Side-chain swaps in a minibinder against a phage tail tube protein

The target is the major tail tube protein of a Roseospira phage, or possibly one domain of it: MATIAKKLKAFTLFVDGHGYAGRVDELTPPKLTIKAEEYRAGDMDAPLDIDMGQEKLSLEASVGEYDAALWRQWGLSEGHEVAVTLRGSQGHGLAEEPVLLAARGMVTEVDPGGWKPGDANTCKLTMTLAYYRAEIAGSEVIEIDVINGVRGIGGVDVLAARRRNLGLE

The starting design is a helical minibinder of 65 residues: DKLKKKYAKKLKKAKNEKELVNIMSDFIEELIQEADKGVSPEELKKIFDELKSIFKEMYEKLEKQ

The two are predicted to dock like this:
């Protein structure tokens, strides 16, 4: 079976304002692109902008070294809003983090693992995000702020012009 | 190199703003995966800066029309 887009590995999870929360075994970051099939209705002339362009931003992580008491103490629990930082483990001996992901939003699931013996000490964390930012080598590559309607890609806020074009002027 | 060339070509062929945005978003997603595979921060930054420059140039061209 062909494997296409992959889940990310080699990250560590931090809860902002608190500290280290676990090693991420598998990370599914938010989807950044607007799929063409979402806009196929209307015979190819339908503007892709009709939906206002925002998909639900979600993040899923399988976290090892999970500590239920610590997570509850730090608000990393279902129904709570939390800010987290995911740091790439590559380049730990360097002055800069190779990748940093910042995410803020609602925790929608904390599942302490399945019935597999090897997964008993891992936890599936799912969040719906109001804010997401990625940095590579200290440079911001993307920033999405759902509350303020910001989508920064390579230093260009592509949503500001779209909102104006939809007659909100 | 291969990633840089692929996306530079795609950006230059984009017909509208949405294509540019989606192409750049795809590139960013792949760049993050390259970092996860252990590509150095220096190489990642070099690749990103080159594509960012092309993206901004093409974005400006489309806005003028």
């Amino acid at each position: 079976m062909a494997t296409i887009a992959k889940k990310l590995k080699a990250f560590t999870l931090f809860v902002d304002g608190h500290g280290y929360a676990g090693r991420v075994d598998e990370l599914t970051p938010p989807k950044l692109t607007i799929k063409a099939e979402e806009y196929r209705a209307g015979d190819m002339d339908a503007p892709l902008d009709i939906d206002m362009g925002q998909e639900k931003l979600s993040l899923e992580a399988s976290v090892g070294e999970y500590d239920a008491a610590l997570w509850r103490q730090w608000g990393l629990s279902e129904g709570h809003e939390v800010a987290v930082t995911l740091r790439g483990s590559q380049g730990h001996g360097l002055a800069e983090e190779p990748v940093l992901l910042a995410a803020r939003g609602m925790v929608t699931e904390v599942d302490p693992g399945g019935w597999k013996p090897g997964d008993a000490n891992t936890c599936k964390l799912t969040m719906t995000l109001a804010y997401y930012r990625a940095e590579i080598a200290g440079s911001e590559v993307i920033e999405i702020d759902v509350i303020n309607g910001v989508r920064g890609i390579g230093g260009v806020d592509v949503l500001a012009a779209r909102r104006r074009n939809l007659g909100l002027e | 190199d291969k990633l840089k060339k692929k996306y530079a070509k795609k950006l230059k062929k984009a017909k509208n703003e949405k294509e540019l945005v989606n192409i750049m978003s795809d590139f960013i997603e792949e760049l993050i995966q390259e970092a996860d595979k252990g590509v150095s921060p220096e190489e990642l930054k070099k690749i990103f800066d080159e594509l960012k420059s092309i993206f901004k140039e093409m974005y400006e061209k489309l806005e003028k029309q």

The site combines strands and loops. The binder's second helix runs past target L8, L32 and I34, while its third lies along target I136, V141 and the stretch from I153 to V158. All structures and binding effects described here come from computation, and none from measurement. Each mutant is built on the running best, initially the starting design.

1. After D26L/E29L/L44E, the binder is predicted to hold the target far more loosely than the running best does. Binder E29 had hydrogen-bonded to the backbone of target L32, which a leucine side chain cannot do, and binder L44 had rested against target I136, a poor neighbour for a charge. Either swap could matter, but the mutant cannot be placed reliably on the target. It is discarded.

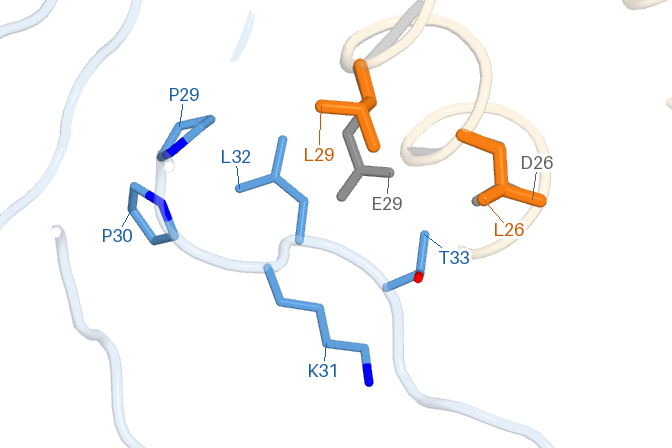
D26L and E29L are overlaid on the earlier design's pose near target K31, L32 and T33, with old side chains gray, new ones orange and target residues blue. Each close-up shows one of several predicted models, with close polar atoms joined by dashes; some don't hold up in repeat predictions, and the text doesn't count them.

2. Were the binder to take on L44F alone, the expected result would be a loss of binding. No dependable pose emerges, so one can only infer that a rigid ring fits beside target I136 less well than an aliphatic chain. The swap is dropped.

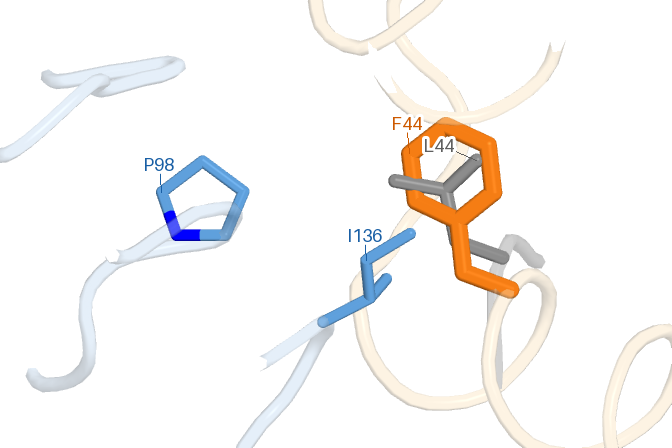
L44F is shown with target P98 and I136.

3. The predicted effect of F55V/K56E on affinity is detrimental. Binder F55 had covered target I153 and V156, whereas K56 only grazed the surface. The smaller valine may leave that hydrophobic patch exposed, although the pose is uncertain and the charge reversal may contribute. Neither swap is kept.

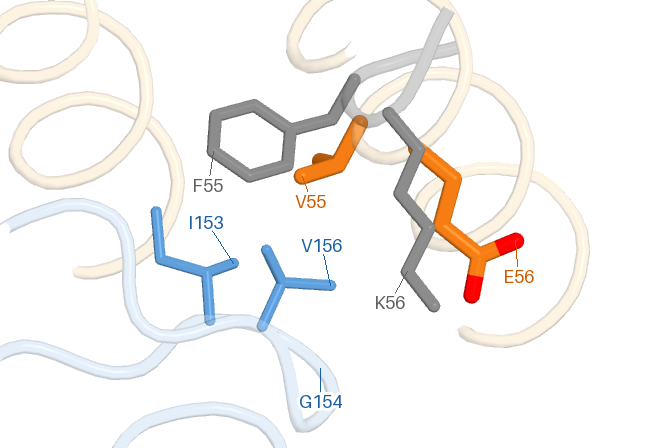
F55V and K56E are shown with target I153, G154 and V156.

4. As a result of S25V, computed affinity is neither gained nor lost. The valine keeps the serine's contact with target L32 and adds I153, but binder E29 loses both its packing and its hydrogen bond with target L32. These changes may offset each other, and the serine stays.

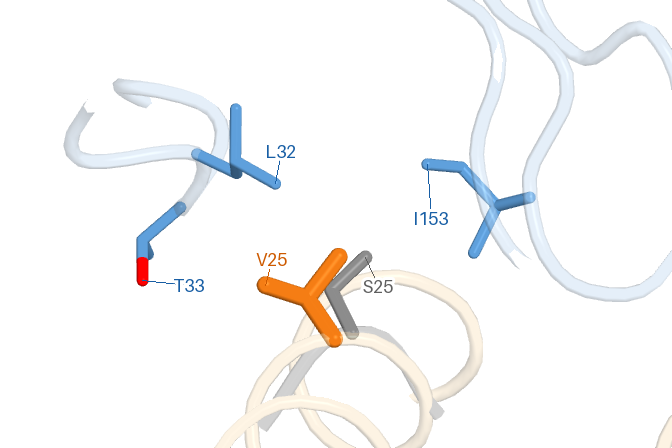
S25V is shown with target L32, T33 and I153.

5. Consider K56H. Relative to the running best, modelled affinity is essentially unchanged. Histidine settles against target V156, which the lysine only brushed, but this peripheral contact seems to add little. The lysine is retained.

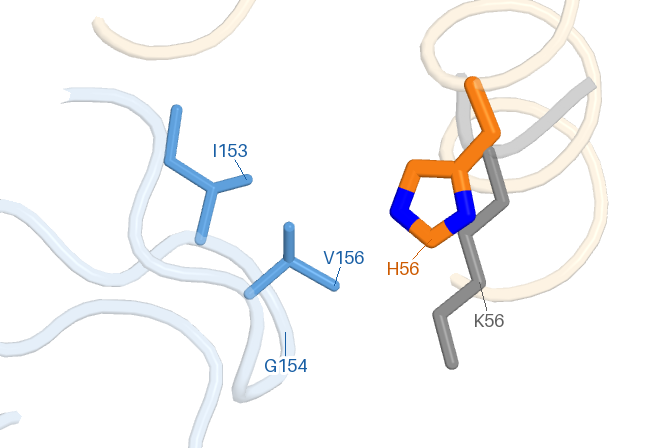
K56H is shown with target I153, G154 and V156.

6. Following D36M, predicted affinity increases. The aspartate lay against target L8 and K9 and hydrogen-bonded to the K9 backbone. In a shifted pose, methionine instead reaches target F11, L27 and P29, and binder P41 gains target V99. Burying a flexible nonpolar chain among these hydrophobic residues appears to be worth more than the lost bond. This mutant becomes the running best.

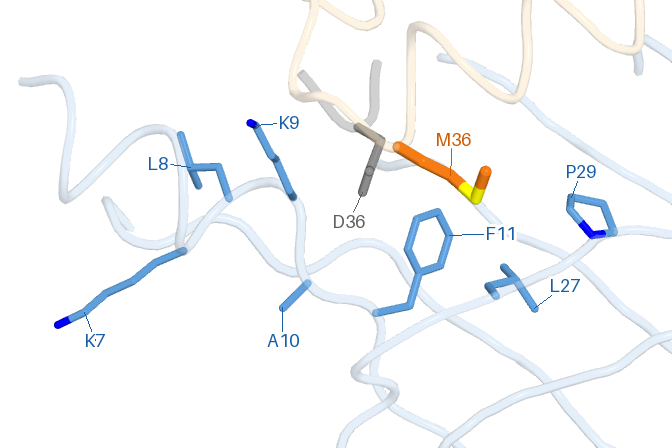
D36M is shown with target L8, K9, F11, L27 and P29.

7. After M24F/E29D/E42T, the binder is expected to hold on about as tightly as the running best. Binder F24 keeps target I153 and adds G154. The shorter D29 gives up target K31 but still hydrogen-bonds to L32 and T33, and position 42 remains marginal. The interface is much the same, and the swaps are set aside.

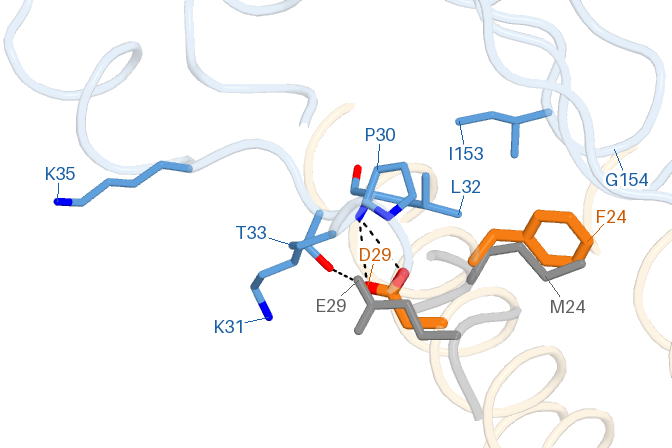
M24F and E29D are shown with target K31, L32, T33, I153 and G154.

8. Were the binder to take on E17L/F48Y, the prediction would be an improvement in binding. Tyrosine preserves the ring contact with target V141 and adds a hydrogen bond to the backbone of target E140. Binder L17 makes no lasting contact, so the new hydroxyl is the likelier cause, though it is not tested alone. Both swaps are carried forward.

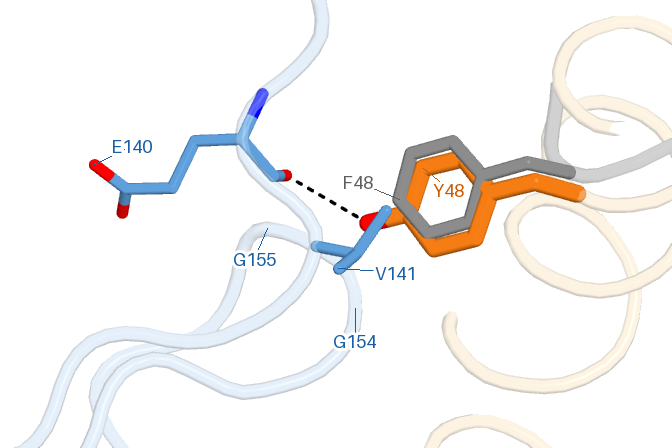
F48Y is shown with target E140, V141 and G154.

9. The computed effect of D26H/I28S/K52L is detrimental. Binder I28 had nestled among target L32, V141 and I142, which serine hardly reaches. H26 loses the aspartate's hydrogen bond to target T33 and its salt bridge to target K35. Binder L52 adds target I153, apparently too little to compensate, and the mutant is discarded.

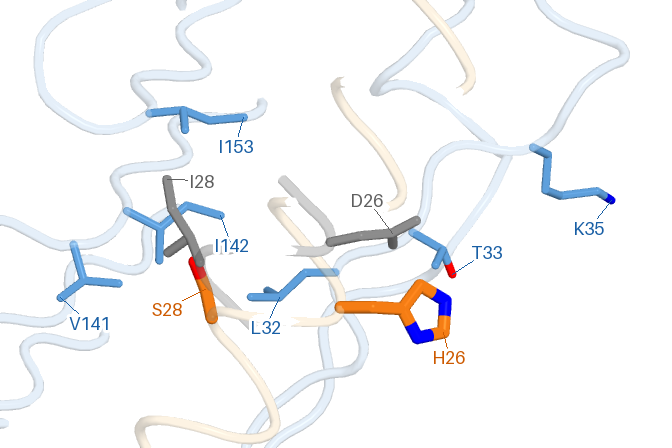
D26H and I28S are shown with target L32, T33, K35, V141 and I142.

10. As a result of I28F, a great deal of predicted affinity is lost. The ring retains target V141 and I142 but trades L32 for I153. The pose moves, and binder E29 loses its hold on target K31 and L32. Together with the serine mutant, this suggests a hollow sized for a medium aliphatic chain. The isoleucine stays.

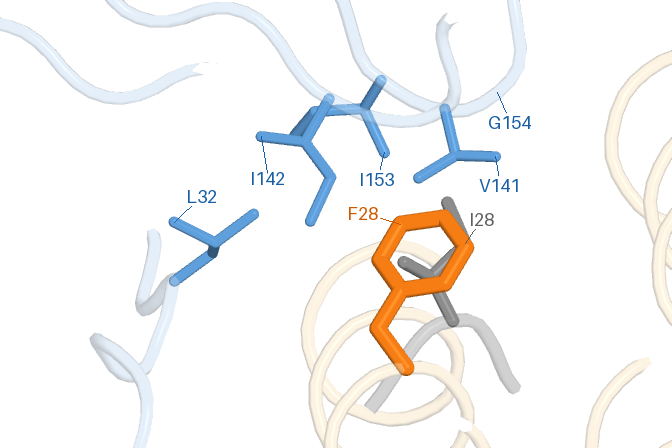
I28F is shown with target L32, V141, I142 and I153.

11. Consider D26E/I32L/K37R. Modelled affinity is neither raised nor lowered. Leucine at binder position 32 keeps target A134 and exchanges P29 for I136, so it remains in hydrophobic company. Binder E26 lacks the aspartate's polar bonds, at no evident net cost, and R37 finds no stable partner. None of the swaps is adopted.

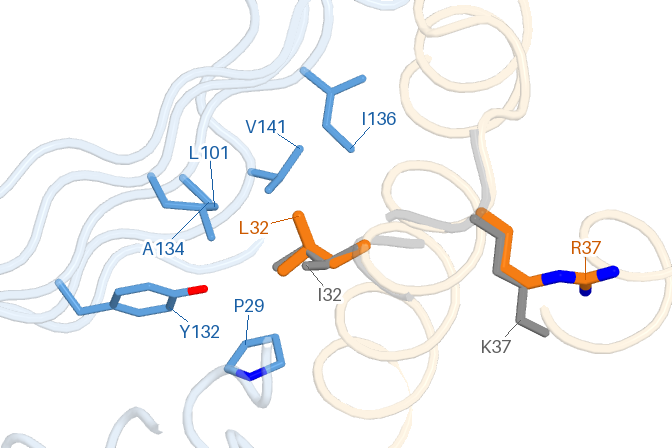
I32L and K37R are shown in a view that includes target P29, A134 and I136.

12. Following K18W/Y48T/K56G, predicted affinity decreases sharply. Binder W18 gains target I34, but T48 loses the bond to target E140 and most of the contact with V141, while G56 abandons target G155 and V156. The pose shifts. Stripping side chains from the third helix plausibly outweighs the new contact, and glycine may also destabilize that helix. The mutant is dropped.

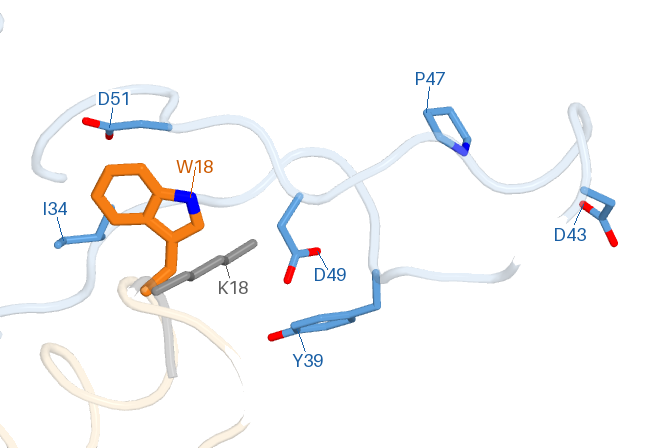
K18W is shown with target I34, Y39, D49 and D51.

13. After V21F/I32L/Y48W, the binder is predicted to hold the target more loosely. Binder F21 spreads over target I153, V156 and V158, but W48 loses the bond to target E140, and the leucine at 32 keeps only target A134. In the altered pose, binder P41 and K56 also lose contacts. Since I32L was tolerated earlier, the larger rings are the likelier culprits. The running best stands.

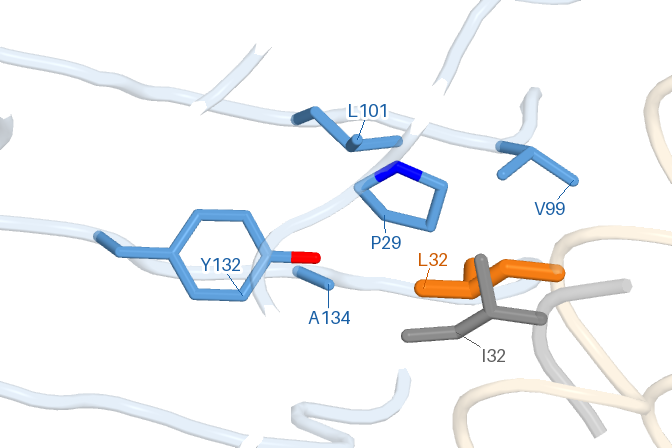
I32L is shown with target P29, L101 and A134.

14. Were the binder to take on E29Q/A35F/L44M, binding would be expected to improve. Binder A35 touched target V99, whereas F35 spans target K9, A10, F11, G88 and S89. Binder M44 engages target V99 and I136, perhaps bending to fit where phenylalanine could not. As the pose shifts, binder Q29 hydrogen-bonds to the backbone of target P29 in place of L32 and T33. The credit cannot be divided, and the swaps enter the running best together.

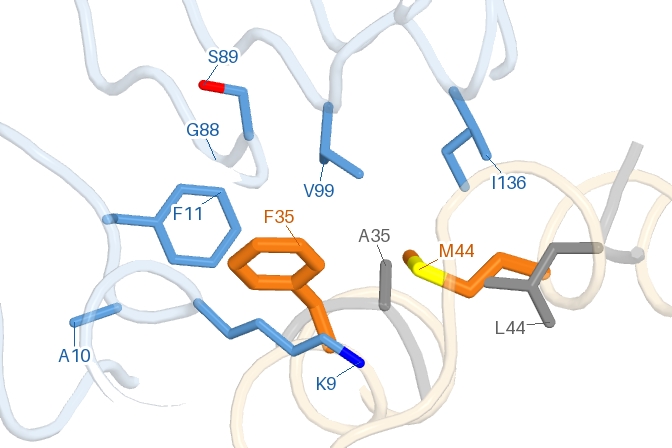
A35F and L44M are shown with target K9, F11, G88, S89, V99 and I136.

15. No effect on affinity is expected from D26Y/M36F/K45I. Binder Y26 replaces a salt bridge to target K31 with nonpolar contact and a hydrogen bond to T33. Binder F36 keeps target F11 and L27 and adds D25 and E26, while I45 extends to target I136 and S139. Binder V21 and I28, however, both lose target I153, which may cancel the gains. The mutant is set aside.

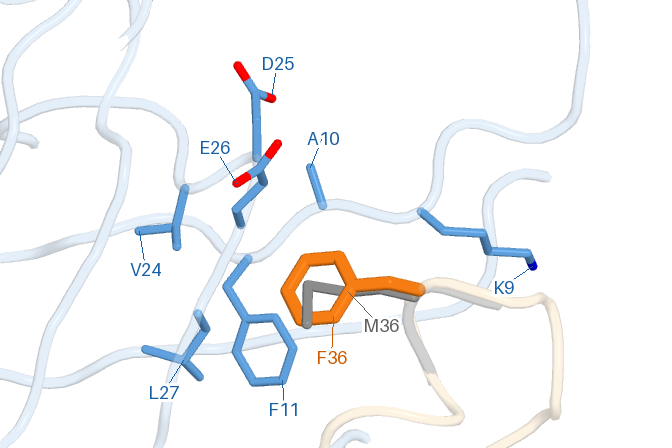
M36F is shown with target F11, D25, E26 and L27.

16. As a result of K18I, predicted affinity is gained. Isoleucine keeps the lysine's contacts with target I34 and A36 and adds D51. A compact nonpolar chain probably suits the first two better than a long charged one, even though the lysine might have been attracted to the aspartate. The swap joins the running best.

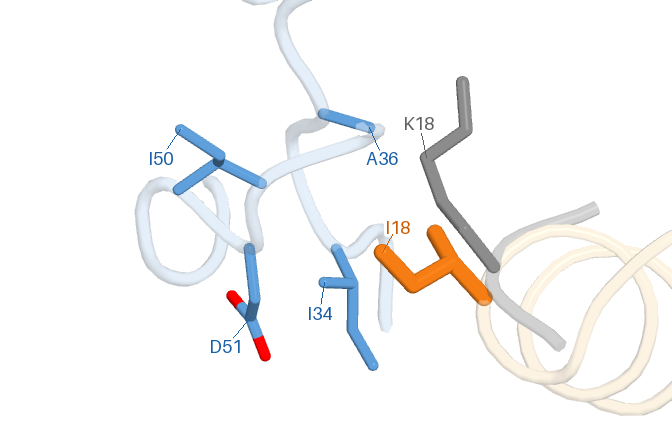
K18I is shown with target I34, A36, I50 and D51.

17. Consider I32F/P41M. Computed affinity is greatly lowered. Binder I32 sat among target F11, P29 and L101. The ring gives up F11 and extends to target V99, A134 and I136, while binder I28, L31 and Q33 lose contacts, which suggests crowding. Binder M41 keeps the proline's partners, target P98 and V99, although it could alter the start of the third helix. Neither swap is kept.

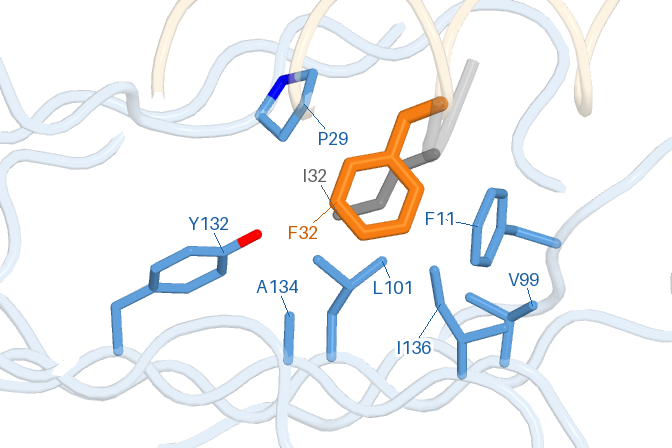
I32F is shown with target F11, P29, V99, L101, A134 and I136.

18. Following N22L/I32V/V39Q, predicted affinity falls steeply. Binder V32 keeps target P29 but loses F11 and L101. L22 lacks the asparagine's hydrogen bond to the backbone of target I34, and binder I18 and V21 also leave that residue. A new backbone bond between binder Q39 and target K9 does not seem to make up for these losses. The mutant is discarded.

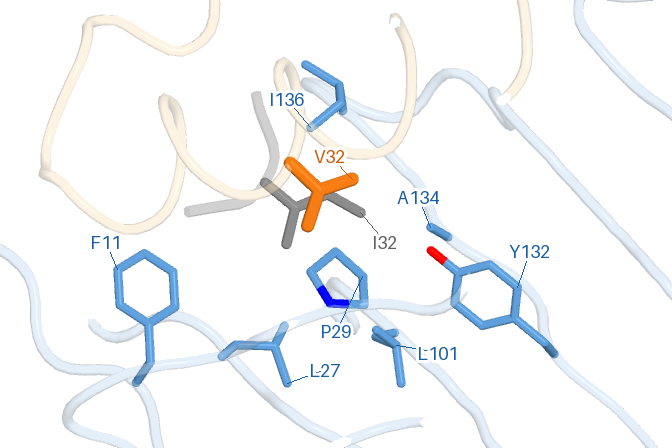
I32V is shown with target F11, P29 and L101.

The best design overall is mutant 16, which carries E17L/K18I/E29Q/A35F/D36M/L44M/F48Y. It has a confidently modelled interface and is predicted to bind far better than the starting design. Its sequence is: DKLKKKYAKKLKKAKNLIELVNIMSDFIQELIQEFMKGVSPEEMKKIYDELKSIFKEMYEKLEKQ

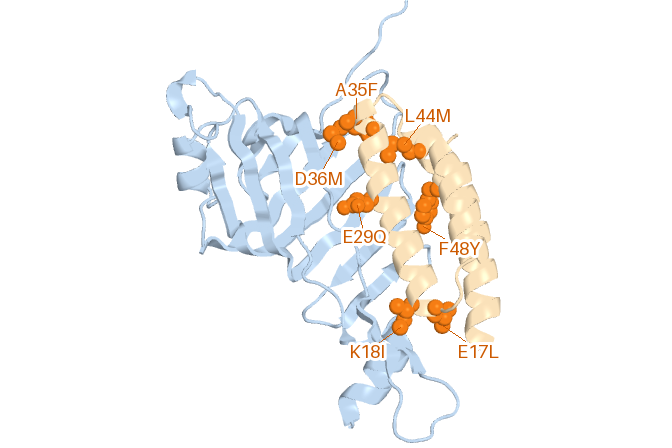
The final complex is shown with the target pale blue, the binder pale orange and the side chains that differ from the start as orange spheres.

Against this target, the predictions favor hydrophobic side chains matched in size to each patch. The clearest cases, each tested alone, are isoleucine at binder position 18 beside target I34 and A36, isoleucine at 28 against target V141 and I142, and methionine at 36 against target F11 and L27. Combined swaps also support isoleucine or perhaps leucine at 32, phenylalanine at 35 near target F11, flexible methionine at 44 by target I136, and phenylalanine at 55 over target I153 and V156. Tyrosine is favored at 48 against target V141, although its bond to target E140 is not evident in the final model.

Around this core, the predictions favor polar side chains that can reach the target's backbone, as binder N22 does at target I34 and binder Q29 at target P29. Positions 24, 25, 26 and 56 tolerate some variation. The swaps to avoid are phenylalanine at 28 or 44 and, on the weaker evidence of combined mutants, phenylalanine at 32, a charge at 44, tryptophan at 48, and smaller side chains at 28, 32, 48 or 55.